Biochemist: The target is the transcriptional repressor NrdR from Heyndrickxia coagulans.

Target sequence: MEETPLIVVKKDGNREEFNREKILRGLIKACEKRPVSLDQLEKISMEIEKEIRRQGYTEVSSTLIGEMVMDRLSKVDEVAYVRFASVYRQFKDLNVFLDELKELLNKNA

Starting binder: NKKLLKLIIIALIKYLNKLYRKFKNFFEYFGDDEDEDYRFTDEDDKKDIEFLRLLREALEAEENGDDDAEEKVEKLVKFAQ

Co-folded model of the target and the binder:
């Protein structure tokens, strides 16, 4: 289970090997200027990889990975969440996304 | 209410598109080593914070039917332009 080959299928259909460091770089970029520590972002990237591998996937969509990142960012920083969502949310149903934002903004304490 | 909600959604789309243009080439599959040229500045961060504040206010006012909902939605729309 651990260390099995894992392929990421991108939105354009292109495929590449899963690389946790790409997740981490995306998190760092979304959190630019935000009060979020690198240690916290490293932990998030490791937790996401662990969850993906625990599910036994041989292939995973970049969209699914993006949703996992947004779920974690929603608990970390609302600005980073919206920045990341601009790229990875499909926006097929903007009312659903708006409901998610309402929940996030109301939980901001 | 439906009219104001549509305006809020349009403002949100406009703002997300601005953010998308800053990110899209870099985040096809999260942070490639191929560097993106754009970095968020302190001013960008302040704008992002303010947008979310205005969004929260407009959403709350629209949902509650507040008397000032139209004013708050207008502020959001102008900011997102």
């Amino acid at each position: 289970m651990e260390e099995t080959p894992l392929i990421v299928v991108k939105k354009d259909g292109n495929r590449e090997e899963f690389n946790r460091e790409k997740i981490l770089r995306g998190l760092i970029k979304a959190c630019e200027k935000r009060p979020v520590s690198l240690d916290q972002l490293e932990k998030i990237s490791m937790e996401i990889e662990k969850e993906i591998r625990r599910q036994g996937y041989t292939e995973v969509s970049s969209t699914l990975i993006g949703e996992m990142v947004m779920d974690r960012l929603s608990k970390v920083d609302e600005v980073a969440y919206v920045r990341f969502a601009s790229v990875y949310r499909q926006f097929k149903d903007l009312n659903v996304f708006l409901d998610e934002l309402k929940e996030l903004l109301n939980k901001n304490a | 209410n439906k009219k104001l909600l549509k305006l809020i959604i349009i403002a949100l789309i406009k703002y997300l598109n601005k953010l998308y243009r800053k990110f899209k080439n870099f985040f096809e599959y999260f942070g490639d080593d191929e560097d993106e040229d754009y970095r968020f500045t302190d001013e960008d961060d302040k704008k992002d914070i303010e947008f979310l504040r205005l969004l929260r206010e407009a959403l709350e006012a629209e949902e509650n039917g507040d008397d000032d909902a139209e004013e708050k939605v207008e502020k959001l729309v102008k900011f997102a332009q």

Structural biologist: Every structure and every shift in binding here is computed, not measured.

Biochemist: In which direction do the binder changes F23Y and E60K push predicted binding?

Structural biologist: Downward. Loop residue F23 rests against target K29, R83 and V87. Tyrosine hydrogen-bonds to R83 but leaves the other two, perhaps a poor trade for nonpolar contact. Position 60, in helix 2, only grazes the target either way. The starting binder remains the incumbent.

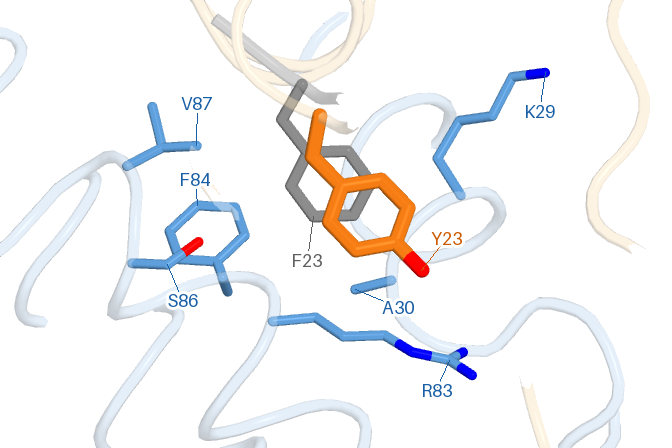
F23Y beside target K29, R83 and V87, with the old side chain gray, the new one orange and target residues blue. The close-ups each come from a single predicted structure, whose polar contacts are dashed; only those that persist from model to model count as bonds in the text.

Biochemist: Is modelled binding worse or better with I13D, Y20F and D48N?

Structural biologist: Far worse. In helix 1, I13 covers target L94 and Y20 meets S86 and V87; in helix 2, D48 pairs with target R83. Adding charge at a greasy contact or removing a salt bridge could each hurt, but this candidate has no reliable pose to inspect.

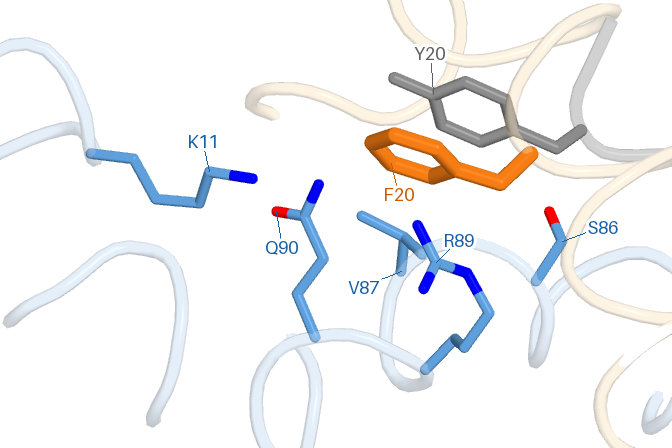
Y20F near target S86, V87 and R89.

Biochemist: Do F26W, F27Q and T41A make a better or a worse binder in the prediction?

Structural biologist: A much worse one. In the loop, F26 touches target K29, while tryptophan also reaches G26, F84 and V87. Glutamine largely gives up F27's hold on target G26 and V87, and position 41 stays peripheral. Those contacts don't explain so large a drop.

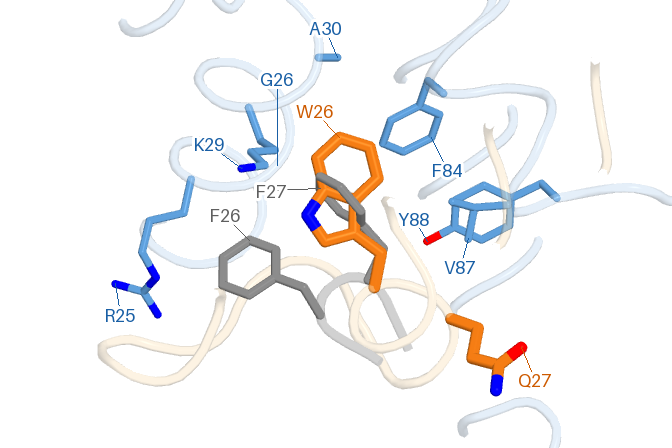
F26W and F27Q near target G26, K29, F84 and V87.

Biochemist: Would L16F with G31A hurt how the binder sticks?

Structural biologist: Yes, it's predicted to hurt. L16 in helix 1 sits against target S86, F91 and F97. Phenylalanine leaves F91 for V82 and A85, so the ring may fit less well. Loop position 31 only brushes target K22 either way.

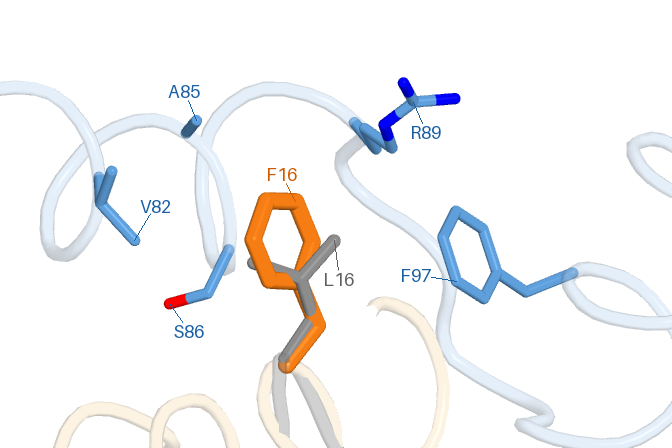
L16F among target V82, A85, S86 and F97, with the old binder laid onto the new pose.

Biochemist: What do I9E, I13L and Y20R do to binding?

Structural biologist: They strengthen it in the model. Arginine gives up Y20's contact with target V87 but hydrogen-bonds to the backbone of S86 and R89, which suits a long hydrogen-bond donor. Positions 9 and 13 loosen on target L94, while binder L12 gains L94 and L98. The credit can't be divided, and all three changes enter the incumbent.

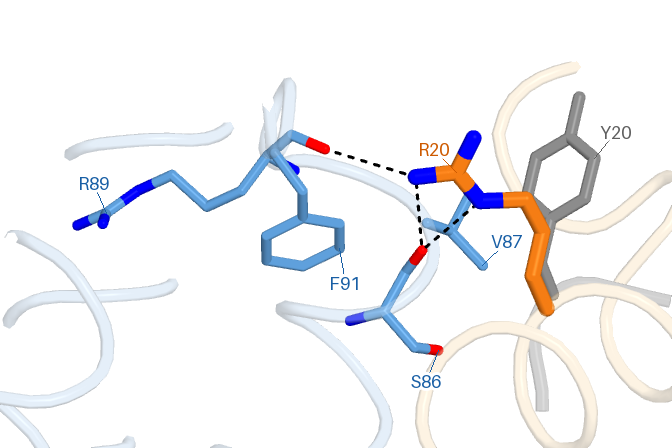
Y20R beside target S86, V87 and R89.

Biochemist: Is predicted binding lower or higher after R20Y, F27H and E60A?

Structural biologist: Essentially the same. Tyrosine swaps those backbone bonds for contact with target V87, so arginine looks dispensable here. Histidine mostly withdraws from F27's partners, target F84, V87 and Y88, and position 60 stays clear. The incumbent stands.

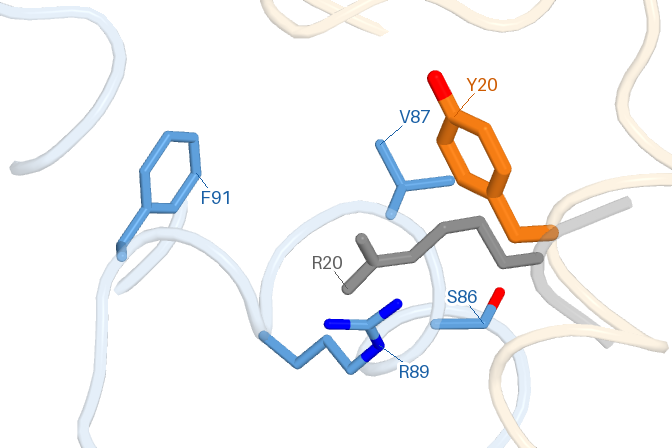
R20Y beside target S86, V87 and R89.

Biochemist: Which way do Y29E and L59P move binding?

Structural biologist: Downward, by prediction. Loop residue Y29 leans on target K22, whereas glutamate finds no lasting partner. Proline keeps L59's contact with target K102 but loses L98. It also lacks the backbone NH a helix needs, so I suspect it disturbs helix 2.

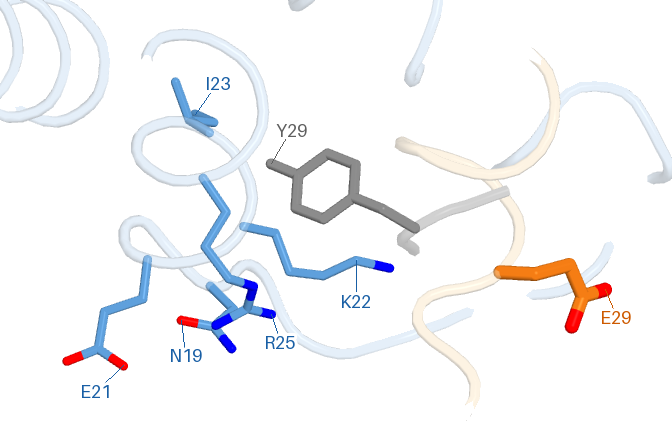
Y29E near target N19, K22 and R25.

Biochemist: Is computed binding worse or better with F27G and Y29L?

Structural biologist: Neither; unchanged. Glycine sheds F27's packing against target F84, V87 and Y88, and leucine moves position 29 from target K22 to I65. Apparently neither ring is essential, but the incumbent stays.

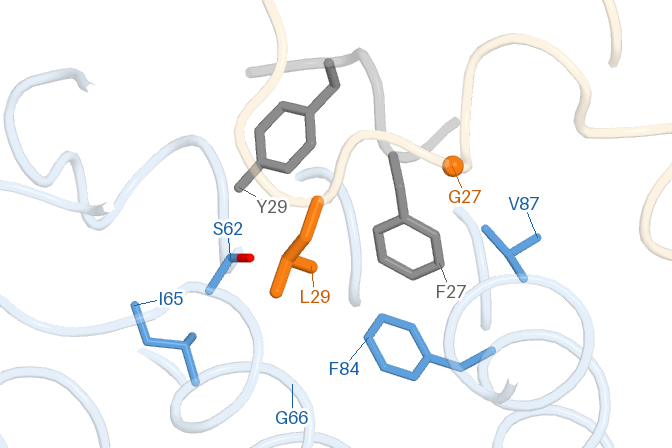
Y29L and F27G near target I65, F84 and V87, with the old binder laid onto the new pose.

Biochemist: Do L19F and F40Y yield a better or a worse binder?

Structural biologist: A worse one, the model says. L19 in helix 1 contacts target V82, R83 and S86, and phenylalanine loses V82. In the loop, tyrosine still lies against target E32 and R83 but lacks F40's backbone hydrogen bond to E32. Either bulkier residue might upset a close fit.

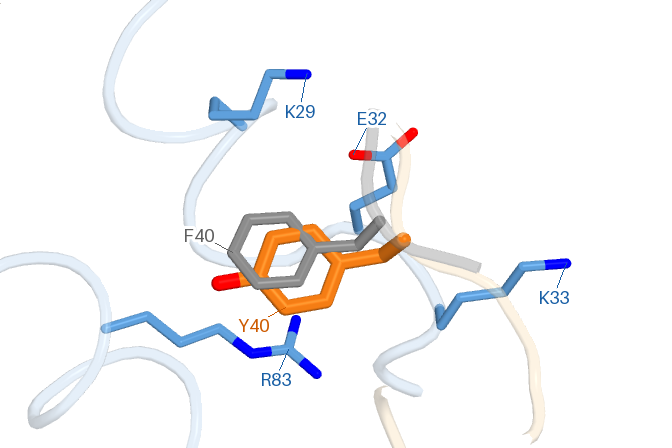
F40Y beside target K29, E32 and R83.

Biochemist: Would F23M and D45N hurt binding?

Structural biologist: No, they're expected to help. Methionine keeps F23's partners, target K29, R83 and V87, and adds A30, plausibly because a flexible chain settles in better. In helix 2, D45's salt bridges to target R34 and R83 give way to asparagine's hydrogen bonds with R34 and the K33 backbone. Either change could be responsible, and both join the incumbent.

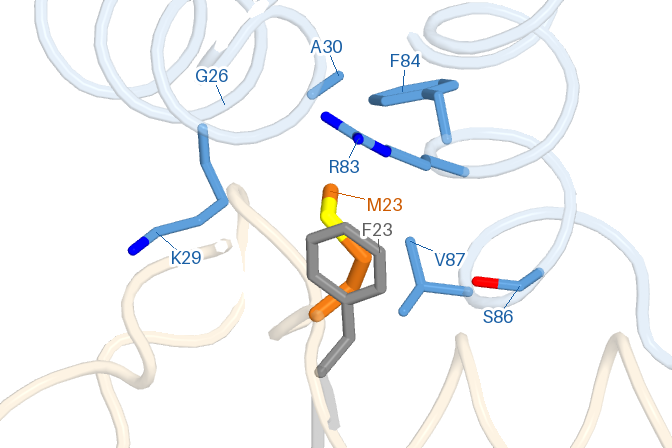
F23M among target K29, A30, R83 and V87.

Biochemist: What do R20L and N45Y do to predicted binding?

Structural biologist: They weaken it sharply. Leucine keeps target V87 but loses R20's packing and backbone bond with S86. Tyrosine adds contacts with target E32 and R83, yet loses the hydrogen bond to R34. Binder M23 also leaves target A30, so the ring may be displacing its neighbors.

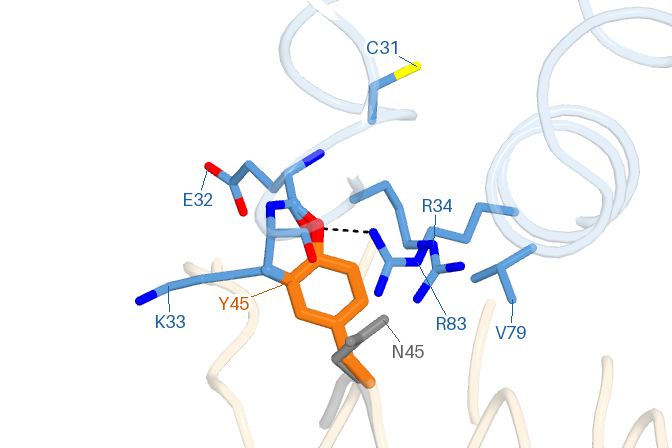
N45Y among target E32, K33, R34 and R83.

Biochemist: Is binding lower or higher after F27G and I49V?

Structural biologist: Essentially the same in the prediction. F27 has no persistent contact left to lose. In helix 2, valine only skims target R34, where I49 packs, so that contact seems minor. Neither change is kept.

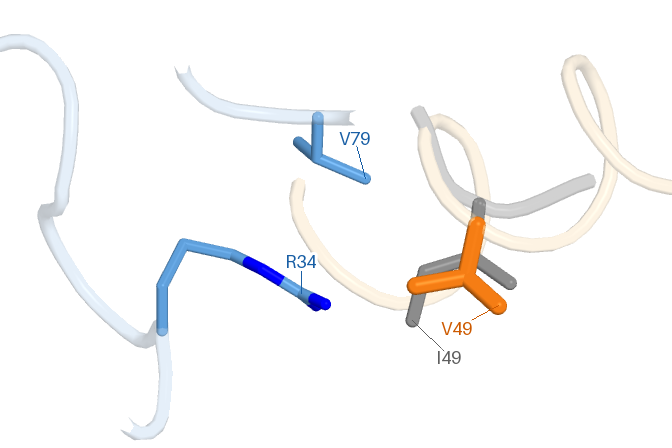
I49V near target R34 and V79.

Biochemist: In which direction do L5F, R56H and L59F push binding?

Structural biologist: Nowhere; modelled binding stays put. In helix 1, F5 reaches target L98, which L5 only grazes, and F59 retains L98 and K102. Histidine loses R56's salt bridge to target E78 and bond to the L105 backbone, but hydrogen-bonds to N106. Gains and losses may cancel, and the incumbent holds.

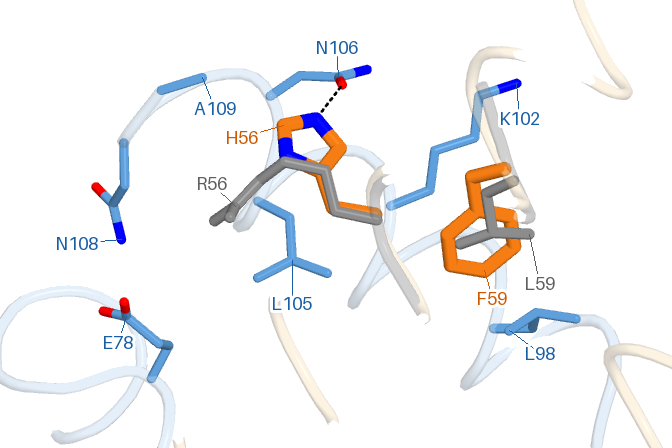
R56H and L59F near target E78, L98, K102, L105 and N106.

Biochemist: Is predicted binding worse or better with F27Y, N45H and E60D?

Structural biologist: Worse. Y27 only brushes target Y88, and position 60 remains marginal. Histidine preserves N45's hydrogen bonds, but binder D42 stops packing against target K33, and binder R20 leaves V87. Both rings at 45 appear in weaker candidates, hinting at crowding, though neither comes alone.

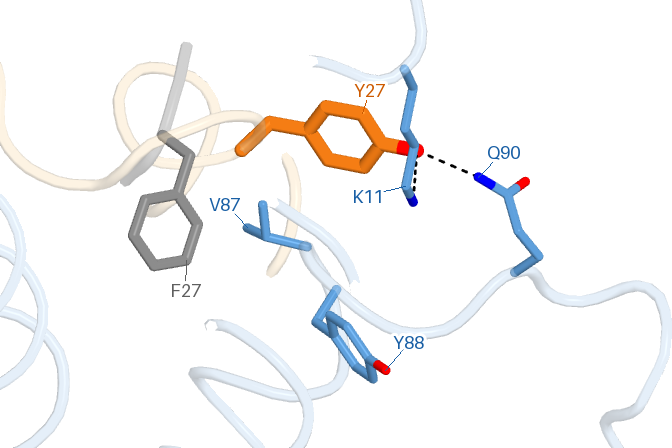
F27Y near target V87 and Y88, with the old binder laid onto the new pose.

Biochemist: Do F26Y and Y29D make a better or a worse binder?

Structural biologist: Neither; it's predicted to stay comparable. Tyrosine adds target K29 to F26's contact with G26, while aspartate gives up Y29's contact with target K22. Tolerating an acid here points toward proline as the trouble in the Y29E, L59P candidate. The incumbent is unchanged.

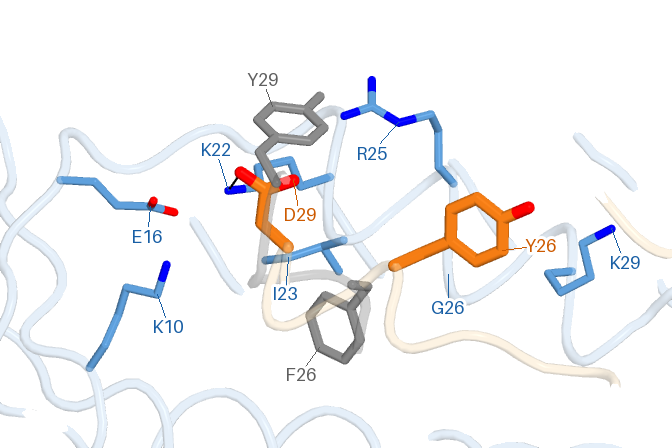
F26Y and Y29D near target K10, K22, G26 and K29.

Biochemist: Would E9S and E28Q hurt binding?

Structural biologist: No, the model suggests no real effect. Serine hydrogen-bonds to target N95, which E9 only skims. In the loop, glutamine removes a negative charge near target D12 but loosens E28's contact with K10. These look like small trades, and neither is adopted.

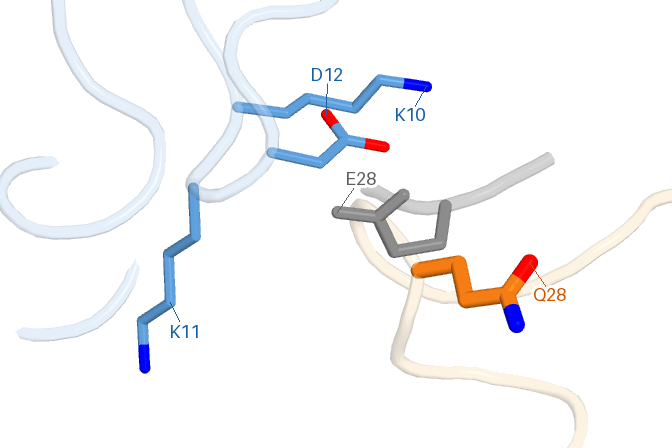
E28Q near target K10 and D12.

Biochemist: What do L12M and L55R do to binding?

Structural biologist: They weaken it, computationally. L12 nestles among target L94, F97, L98 and L101, and methionine loses L94. In helix 2, arginine replaces L55's packing on target L105 with glancing contact, and binder R56 loses L105 too. A charge probably suits this hydrophobic face poorly.

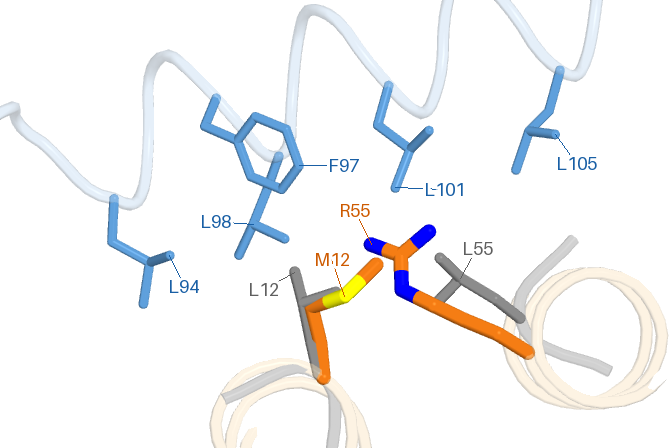
L12M and L55R near target L94, F97, L98, L101 and L105.

Biochemist: Which design is best overall?

Structural biologist: The incumbent, carrying I9E, I13L, Y20R, F23M and D45N, which is predicted to bind better than the starting binder.

Final sequence: NKKLLKLIEIALLKYLNKLRRKMKNFFEYFGDDEDEDYRFTDEDNKKDIEFLRLLREALEAEENGDDDAEEKVEKLVKFAQ

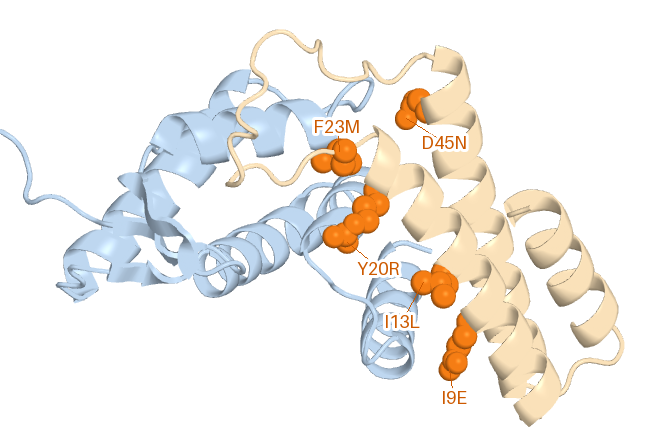
The whole final complex, with the target pale blue, the binder pale orange and side chains that differ from the start as orange spheres.

Biochemist: What does this target want from a binder?

Structural biologist: The predictions favor nonpolar cover for the target's hydrophobic face, from V82 and F91 through L105, supplied by binder leucines 12, 16, 19, 52, 55 and 59. They favor methionine at binder 23, against target A30 and V87, and arginine or tyrosine at 20, beside target S86.

Around that core, they favor a small hydrogen-bonding side chain at binder 45 for target K33 and R34, and F40 with its backbone bonded to target E32. Binder D48 and R56 supply charges complementary to target R83 and E78, though R56 appears replaceable. Binder positions 9, 28, 29 and 49 look tolerant, and 27 accepts even glycine.

They disfavor rings at binder 16, 19 and 45, tyrosine at 23 or 40, aspartate at 13, arginine at 55, leucine at 20 and proline in helix 2. Each of those changes comes with others, so the individual blame remains an inference.